# Fitting a nanobody to a DUF2218 domain

The surface covered by this nanobody was mostly beta strand, with some neighbouring loops, on a DUF2218 domain-containing protein from Alphaproteobacteria. It mixed small and hydrophobic side chains with long charged ones. Every structure and outcome described here was computed, and no binding was measured in a lab.

Target sequence: MNPAQSDVATPHASRYLSQLLKHFAHKLPVEMEEGSGRIAFPAGVCSLAAEPDVLHMRVDAVDDAECGRLMNVVERHLVRFAFRETLSVDWRTAAWSTEP

Starting nanobody: QVQLQESGGGLVQSGGSLRLSCAASRNIPILLAMGWYRQAPGNQRELVASIIFLVIINYVDSVKGRFTISRDIAENTVYLQMNSLNPEDTAVYYCKGYRWLRGIDTHYWGKGTQVTVSS

Predicted complex (target, then binder):
């Protein structure tokens, strides 16, 4: 199972990161650090990191179907928060392996 | 400069139990994933168990039902509870850590701890 990753170009990455983490923290375990964080979904994990002009997103899941669902959930919320701009969210599910 | 430190290995009789621990050095950020690998003499290193954050857990078939992986996120530490041990479990057990930040992968390995199961 390969993770899905997306690097979203936006000047508001830090704001969207904060909004995503705070939104999901109401219902799910969230780990927050300066400029990054993780959201524990029932079947996967979303990892987020903000740079000045890029929001880095990664989804790890138990299988490909759950990975697709989490990608969709995270993207829908991001797009909703970004109501003042049009974001290009392109996911890569290539073999960027974390295996030893 | 040890970045992952295993403990809890030793000699145990067949049917016994051991609990392995592995802590990341305090300068290492909280890891996305941690796991355990083992290597017996003459064999390749094999995955035993892995855990991503606290949610995605995998075991090699030969240890399912006998071994349990768990984490303490705040202490950046992973554990392996090994029950119903048999001589085939004899190996050096290595801790594995994985960090992802801004699309950059970093892999960490411990130096290993010996587990010996006598018949």
């Amino acid at each position: 199972m390969n993770p899905a990753q997306s690097d979203v170009a936006t000047p508001h990455a830090s704001r969207y990161l904060s909004q995503l983490l705070k939104h999901f923290a109401h219902k799910l375990p969230v780990e927050m650090e300066e400029g990054s964080g993780r959201i524990a979904f029932p079947a996967g994990v979303c990892s987020l990191a903000a740079e000045p002009d890029v929001l880095h997103m990664r989804v790890d899941a138990v299988d490909d179907a759950e990975c697709g669902r989490l990608m969709n959930v995270v993207e829908r919320h991001l797009v909703r928060f970004a109501f003042r701009e049009t974001l290009s969210v392109d996911w890569r599910t290539a073999a960027w392996s974390t295996e030893p | 400069q040890v970045q992952l430190q295993e403990s809890g290995g030793g000699l145990v009789q067949s049917g016994g139990s051991l609990r392995l621990s592995c802590a990341a050095s305090r300068n290492i950020p909280i890891l996305l994933a941690m796991g355990w690998y083992r290597q017996a003499p003459g064999n390749q290193r094999e995955l035993v168990a892995s855990i991503i954050f606290l949610v995605i857990i995998n075991y090699v078939d030969s240890v399912k039902g006998r071994f349990t992986i768990s984490r303490d996120i705040a202490e950046n530490t992973v554990y392996l509870q090994m029950n119903s041990l048999n001589p085939e479990d004899t190996a050096v057990y290595y801790c594995k850590g994985y960090r992802w930040l801004r699309g950059i992968d970093t892999h960490y390995w411990g130096k290993g701890t010996q587990v010996t199961v006598s018949s």

Residues are numbered sequentially along each chain, without an antibody numbering scheme, and belong to the nanobody unless marked as the target's. In the starting model, CDR1 met target Arg38 and Arg58, CDR2 lay across the patch around target Val45 and Asp60, and CDR3 reached target His56 and Arg58. Each design was built on and compared with the template, meaning the best design up to that point.

1. Leu32Gln in CDR1 and Trp100Tyr in CDR3 together brought a large predicted loss. Leu32 had rested against target Arg38 and Arg58, while Trp100 had covered target Ser47, His56, Met57 and Arg58. The variant could not be placed on the target with confidence. A more polar side chain and a smaller ring may both have weakened the packing, but this design could not separate their effects.

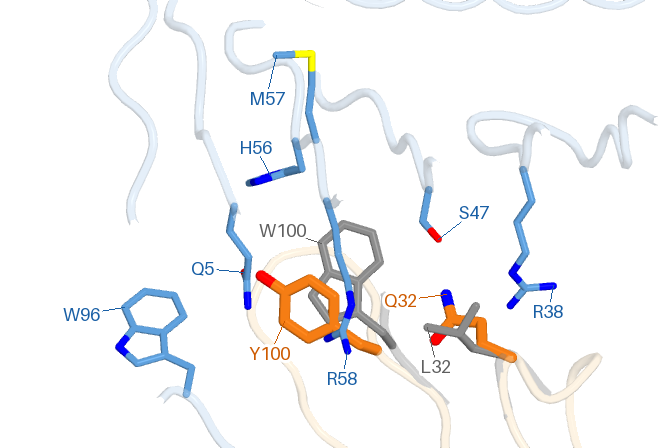
Leu32Gln and Trp100Tyr, laid onto the template's pose near target Arg38, His56 and Arg58, with old side chains gray, new ones orange and target residues blue. These views use one predicted model apiece and draw its polar contacts as dashes; the text follows the consensus of the predictions, so the two can differ.

2. With Leu32Ser and, in CDR2, Phe53Tyr, the design ranked worse. Phe53 had sat against target Glu31, Arg38, Ala40 and Val45. Tyrosine added a hydroxyl to that ring, while serine removed most of the side chain at position 32. No reliable pose emerged to show how either settled.

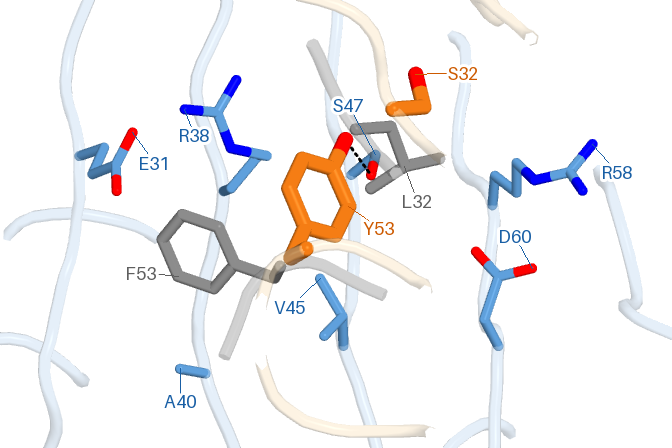
Leu32Ser and Phe53Tyr with target Glu31, Arg38, Val45 and Arg58.

3. Leu32Ser alone made predicted affinity fall steeply, and the binding mode was again uncertain. Arginine has a hydrocarbon stem beneath its charged tip, and leucine probably suited the stems of target Arg38 and Arg58 in a way that short, polar serine could not. The contacts did not explain why the loss had been smaller alongside Phe53Tyr.

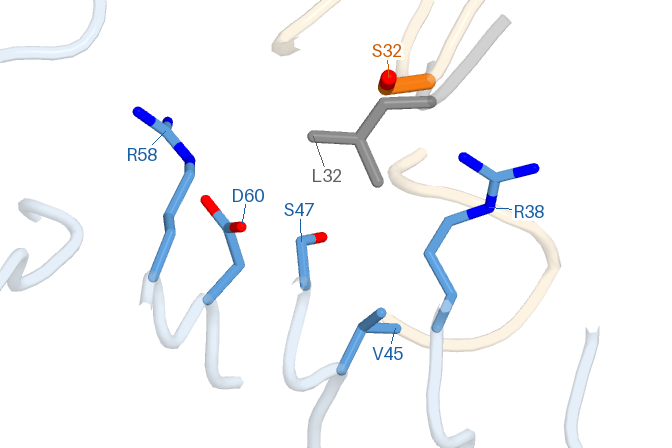
Leu32Ser beside target Arg38 and Arg58.

4. Ile56Asn, in CDR2, ranked far worse. The isoleucine had packed against target Asp60 and Ala61, and the variant had no dependable pose. Asparagine is of similar size but polar, which suggested that this spot called for hydrocarbon despite the nearby acid.

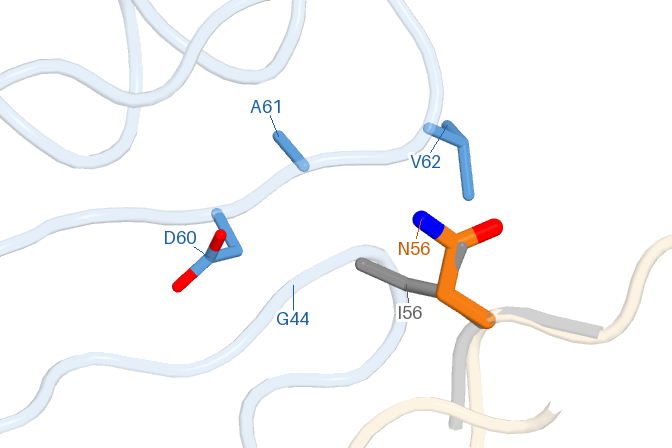
Ile56Asn, laid onto the template's pose near target Gly44, Asp60, Ala61 and Val62.

5. Pairing Val55Met in CDR2 with Trp100Tyr produced a large predicted loss. Val55 had fitted against target Ala43, Gly44 and Val45, where a longer, more flexible methionine may have been hard to accommodate. With position 100 also changed and the pose unresolved, that remained a guess.

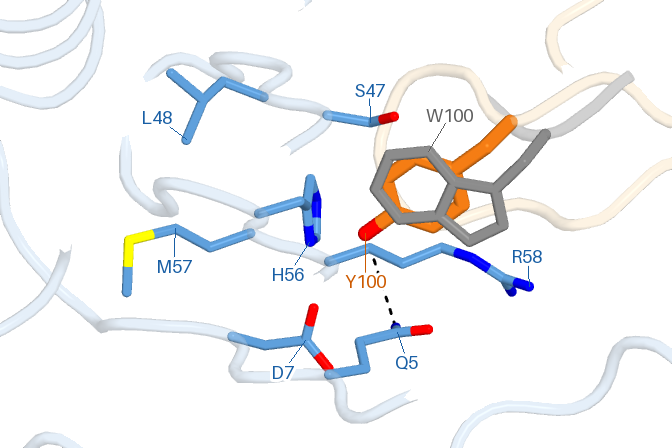
Trp100Tyr with target Ser47, His56, Met57 and Arg58.

6. Trp100Tyr by itself ranked worse. The tyrosine kept contact with target Arg58 and touched target Gln5, but gave up target Ser47, His56 and Met57. Its single ring apparently could not span the strands as tryptophan's double ring had. The loss was milder than in designs 1 and 5, suggesting that Leu32Gln and Val55Met had each added to the damage.

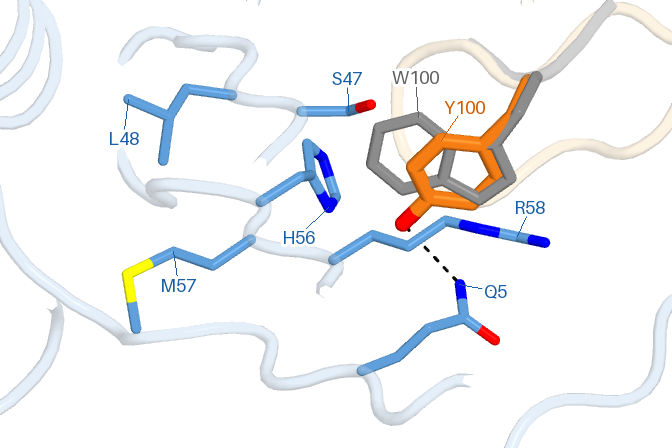
Trp100Tyr among target Gln5, Ser47, His56 and Arg58.

7. Ile52Val, in CDR2, gave a predicted gain. Both side chains packed against target Asp60, so the contacts offered no clear reason. Valine keeps isoleucine's branched shape with one carbon fewer, and may have let the loop sit more comfortably. This design became the template.

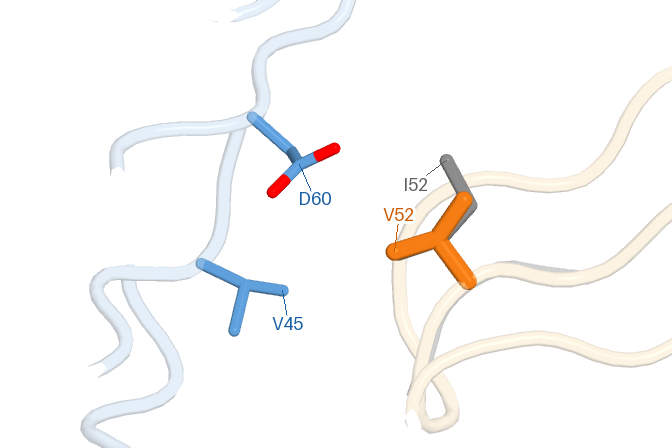
Ile52Val next to target Val45 and Asp60.

8. Under Ala33Ser in CDR1 and Asp105Arg in CDR3, predicted affinity fell sharply. Ala33 had made no consistent contact with the target, whereas Asp105 had formed a salt bridge with target Arg58. Replacing that attraction with a second positive charge was the likelier cause, although the changes were not tested separately and the variant's position was uncertain.

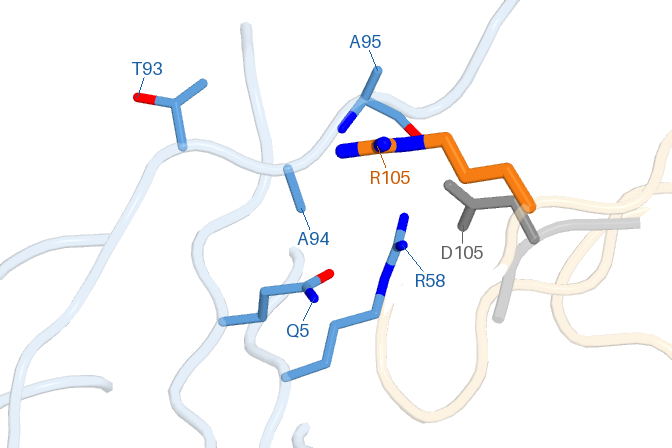
Asp105Arg, laid onto the template's pose near target Gln5 and Arg58.

9. Val52Ile combined with Ile56Val ranked worse. Position 52 still touched target Asp60. In this template Ile56 had reached target Gly44, Asp60, Ala61 and Val62, and the shorter valine kept only target Ala61 and Val62. Undoing the gain of design 7 could have accounted for the loss, so the effect of Val56 stayed open.

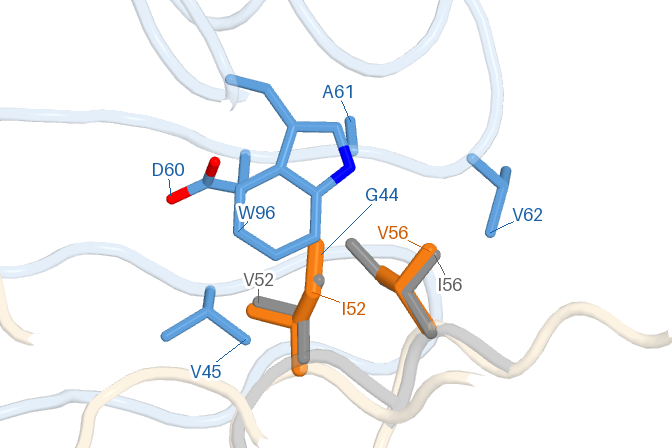
Val52Ile and Ile56Val with target Gly44, Asp60, Ala61 and Val62.

10. Tyr98Leu, in CDR3, left predicted affinity about level. The tyrosine had packed against and hydrogen-bonded to target Arg58. Leucine turned to target Trp96 instead, and the nanobody's Trp100 picked up target Ala49. New hydrophobic packing seemed to offset the lost bond, and the template stayed as it was.

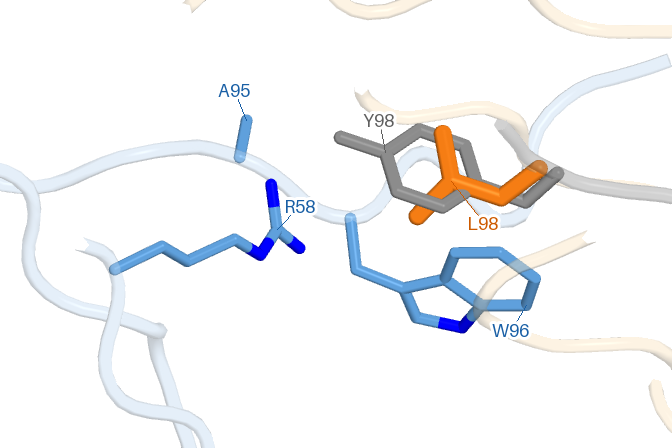
Tyr98Leu with target Arg58 and Trp96.

11. Tyr98Arg resulted in a large predicted loss. Where tyrosine had offered target Arg58 a hydrogen bond, arginine put a positive charge close to it. Since leucine had given up the same bond at no apparent cost, repulsion was the more plausible explanation.

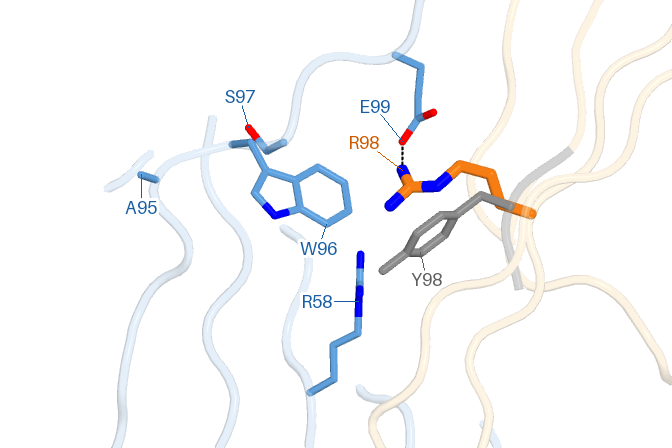
Tyr98Arg near target Arg58 and Trp96.

12. The design carrying Leu31Lys in CDR1 and Tyr98Ile ranked about the same. Leu31 had only grazed target Arg38. Lysine formed salt bridges with target Glu31 and Glu33, but also came near the positive charge of target Arg38. Ile98 traded target Arg58 for target Trp96, as leucine had. Elsewhere CDR3 gained backbone hydrogen bonds to target Gln5 and His56, while Ile30 and Leu32 lost their hold on target Arg38. These exchanges appeared to cancel, and neither change was kept.

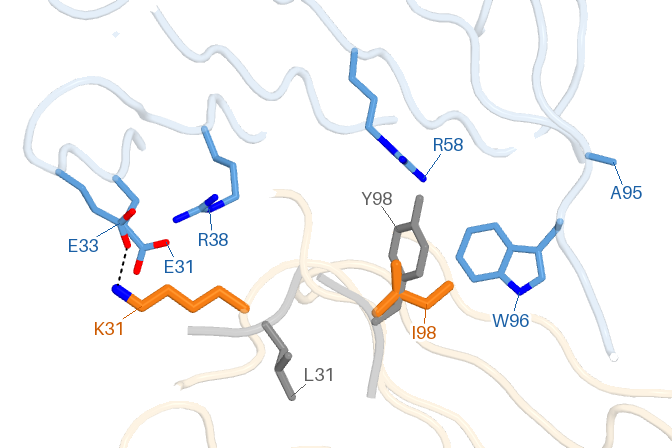
Leu31Lys and Tyr98Ile with target Glu31, Glu33, Arg38, Arg58 and Trp96.

13. Tyr98Trp brought neither a predicted gain nor a loss. The new ring left target Arg58, packed against target Trp96 and hydrogen-bonded to the backbone of target Ser97. Position 98 seemed to accept uncharged, largely hydrophobic side chains of quite different sizes. The template retained its tyrosine.

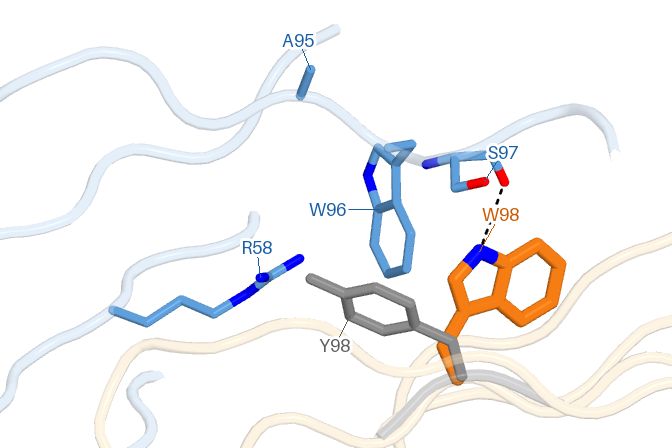
Tyr98Trp with target Arg58, Trp96 and Ser97.

14. Predicted affinity fell with Gly103Tyr, in CDR3. Glycine had only brushed target Gln5 and His56. Tyrosine packed against that histidine, but the salt bridge between Asp105 and target Arg58 disappeared. Glycine allows backbone shapes that other residues resist, so the added ring may have shifted the loop and cost more than it contributed.

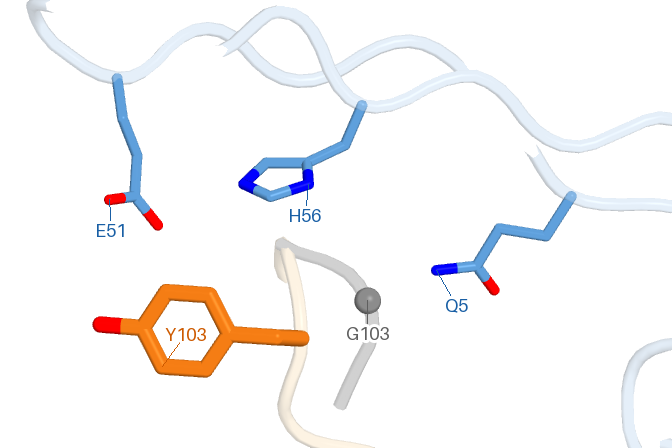
Gly103Tyr near target Gln5, Glu51 and His56.

15. Ile56Thr ranked far worse, with no trustworthy pose to replace the packing against target Gly44, Asp60, Ala61 and Val62. Threonine has nearly the shape of valine, which had held a pose in design 9, but carries a hydroxyl in place of a methyl. Together with the asparagine result, this pointed to polarity as the problem.

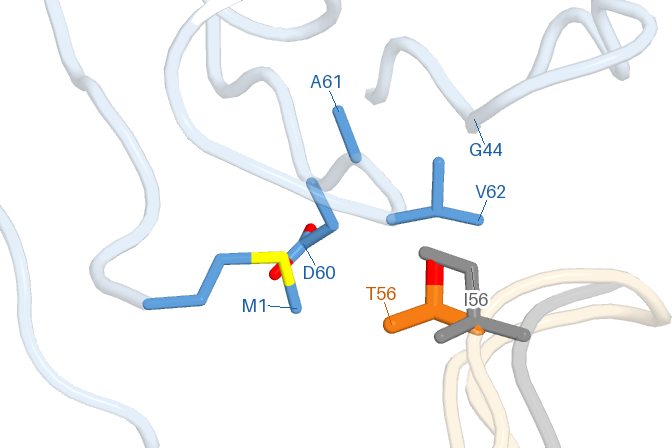
Ile56Thr with target Gly44, Asp60, Ala61 and Val62.

16. A large predicted loss followed Trp100Lys. In this template the tryptophan had hydrogen-bonded to target Gln5 as well as covering target Ser47, His56, Met57 and Arg58. The variant could not be positioned reliably. Lysine lacked the flat surface and would have brought a positive charge toward target Arg58, which may explain why it fared worse than tyrosine.

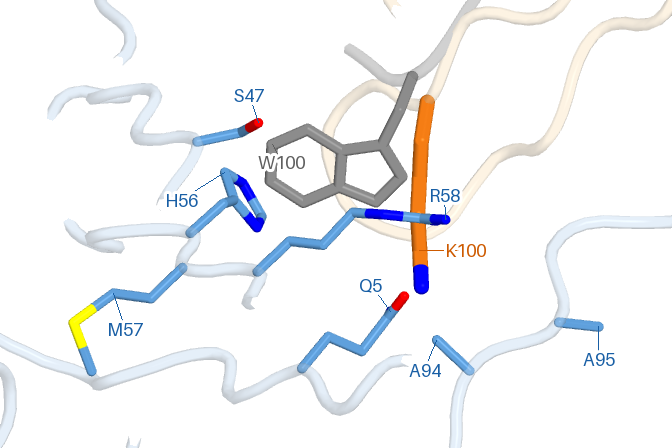
Trp100Lys, laid onto the template's pose near target Gln5, Ser47, His56 and Arg58.

17. With Phe53Trp, predicted affinity rose. The larger ring kept target Glu31, Arg38 and Val45 but no longer touched target Ala40. Leu32 also lost contact with target Arg38, and Val55 with target Val45, so the contacts alone did not account for the gain. An indole may have lain more favorably against the arginine and glutamate than a phenyl ring. This design became the template.

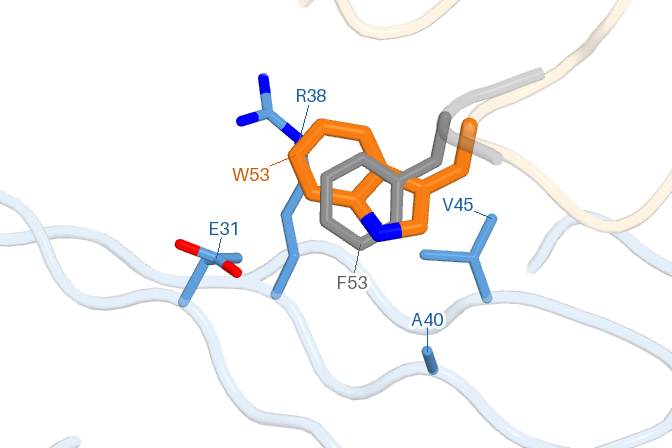
Phe53Trp with target Glu31, Arg38, Ala40 and Val45.

18. Ile56Val together with Tyr98Leu ranked better. Val56 exchanged target Asp60 for target Gly44 while keeping target Ala61 and Val62, and Val55 regained target Val45. Leu98 left target Arg58 and Ser97 for target Trp96, which Lys96 now also touched, and Trp100 reached target Ala49. Some contacts went, including that of Arg102 packing against target His56. Neither change had been tried alone on this template, so the gain belonged to the pair, and both were kept.

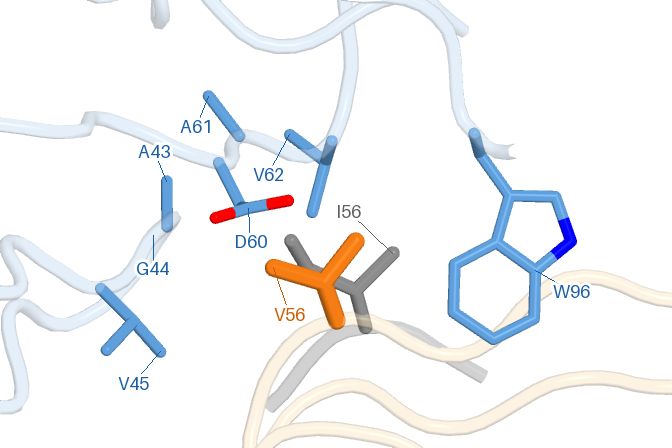
Ile56Val with target Gly44, Asp60, Ala61 and Val62.

Design 18 was the best overall. Carrying Ile52Val, Phe53Trp, Ile56Val and Tyr98Leu, it ranked far better than the starting nanobody and had a confidently predicted interface.

Final nanobody: QVQLQESGGGLVQSGGSLRLSCAASRNIPILLAMGWYRQAPGNQRELVASIVWLVVINYVDSVKGRFTISRDIAENTVYLQMNSLNPEDTAVYYCKGLRWLRGIDTHYWGKGTQVTVSS

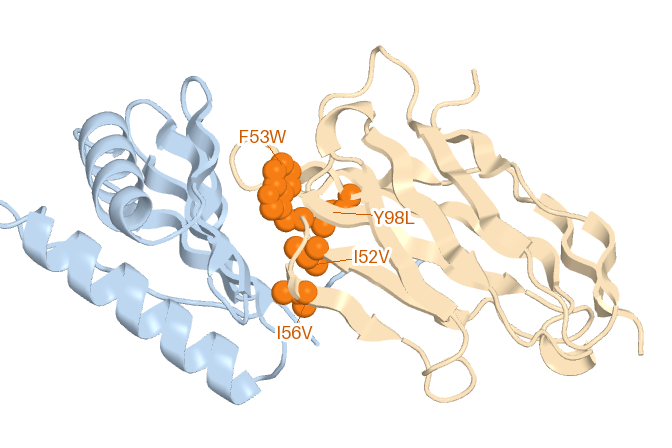
The final complex, with the target pale blue, the nanobody pale orange and the side chains that differ from the start as orange spheres.

Against this target, the predictions favored an interface built around target Arg58, with Leu32 packed against it, Asp105 pairing with its charge, and the broad ring of Trp100 spanning it and the neighbouring strands. In CDR2 they favored tryptophan at 53, against target Glu31, Arg38 and Val45, and compact hydrophobic side chains around it: valine at 52 and 55, and valine or isoleucine at 56. Position 98 was more forgiving, with tyrosine facing target Arg58 or leucine, isoleucine or tryptophan facing target Trp96. The things to avoid, by the same predictions, were polar side chains at 32 and 56, a smaller ring at 100, a bulky replacement for Gly103, and new positive charge close to target Arg58.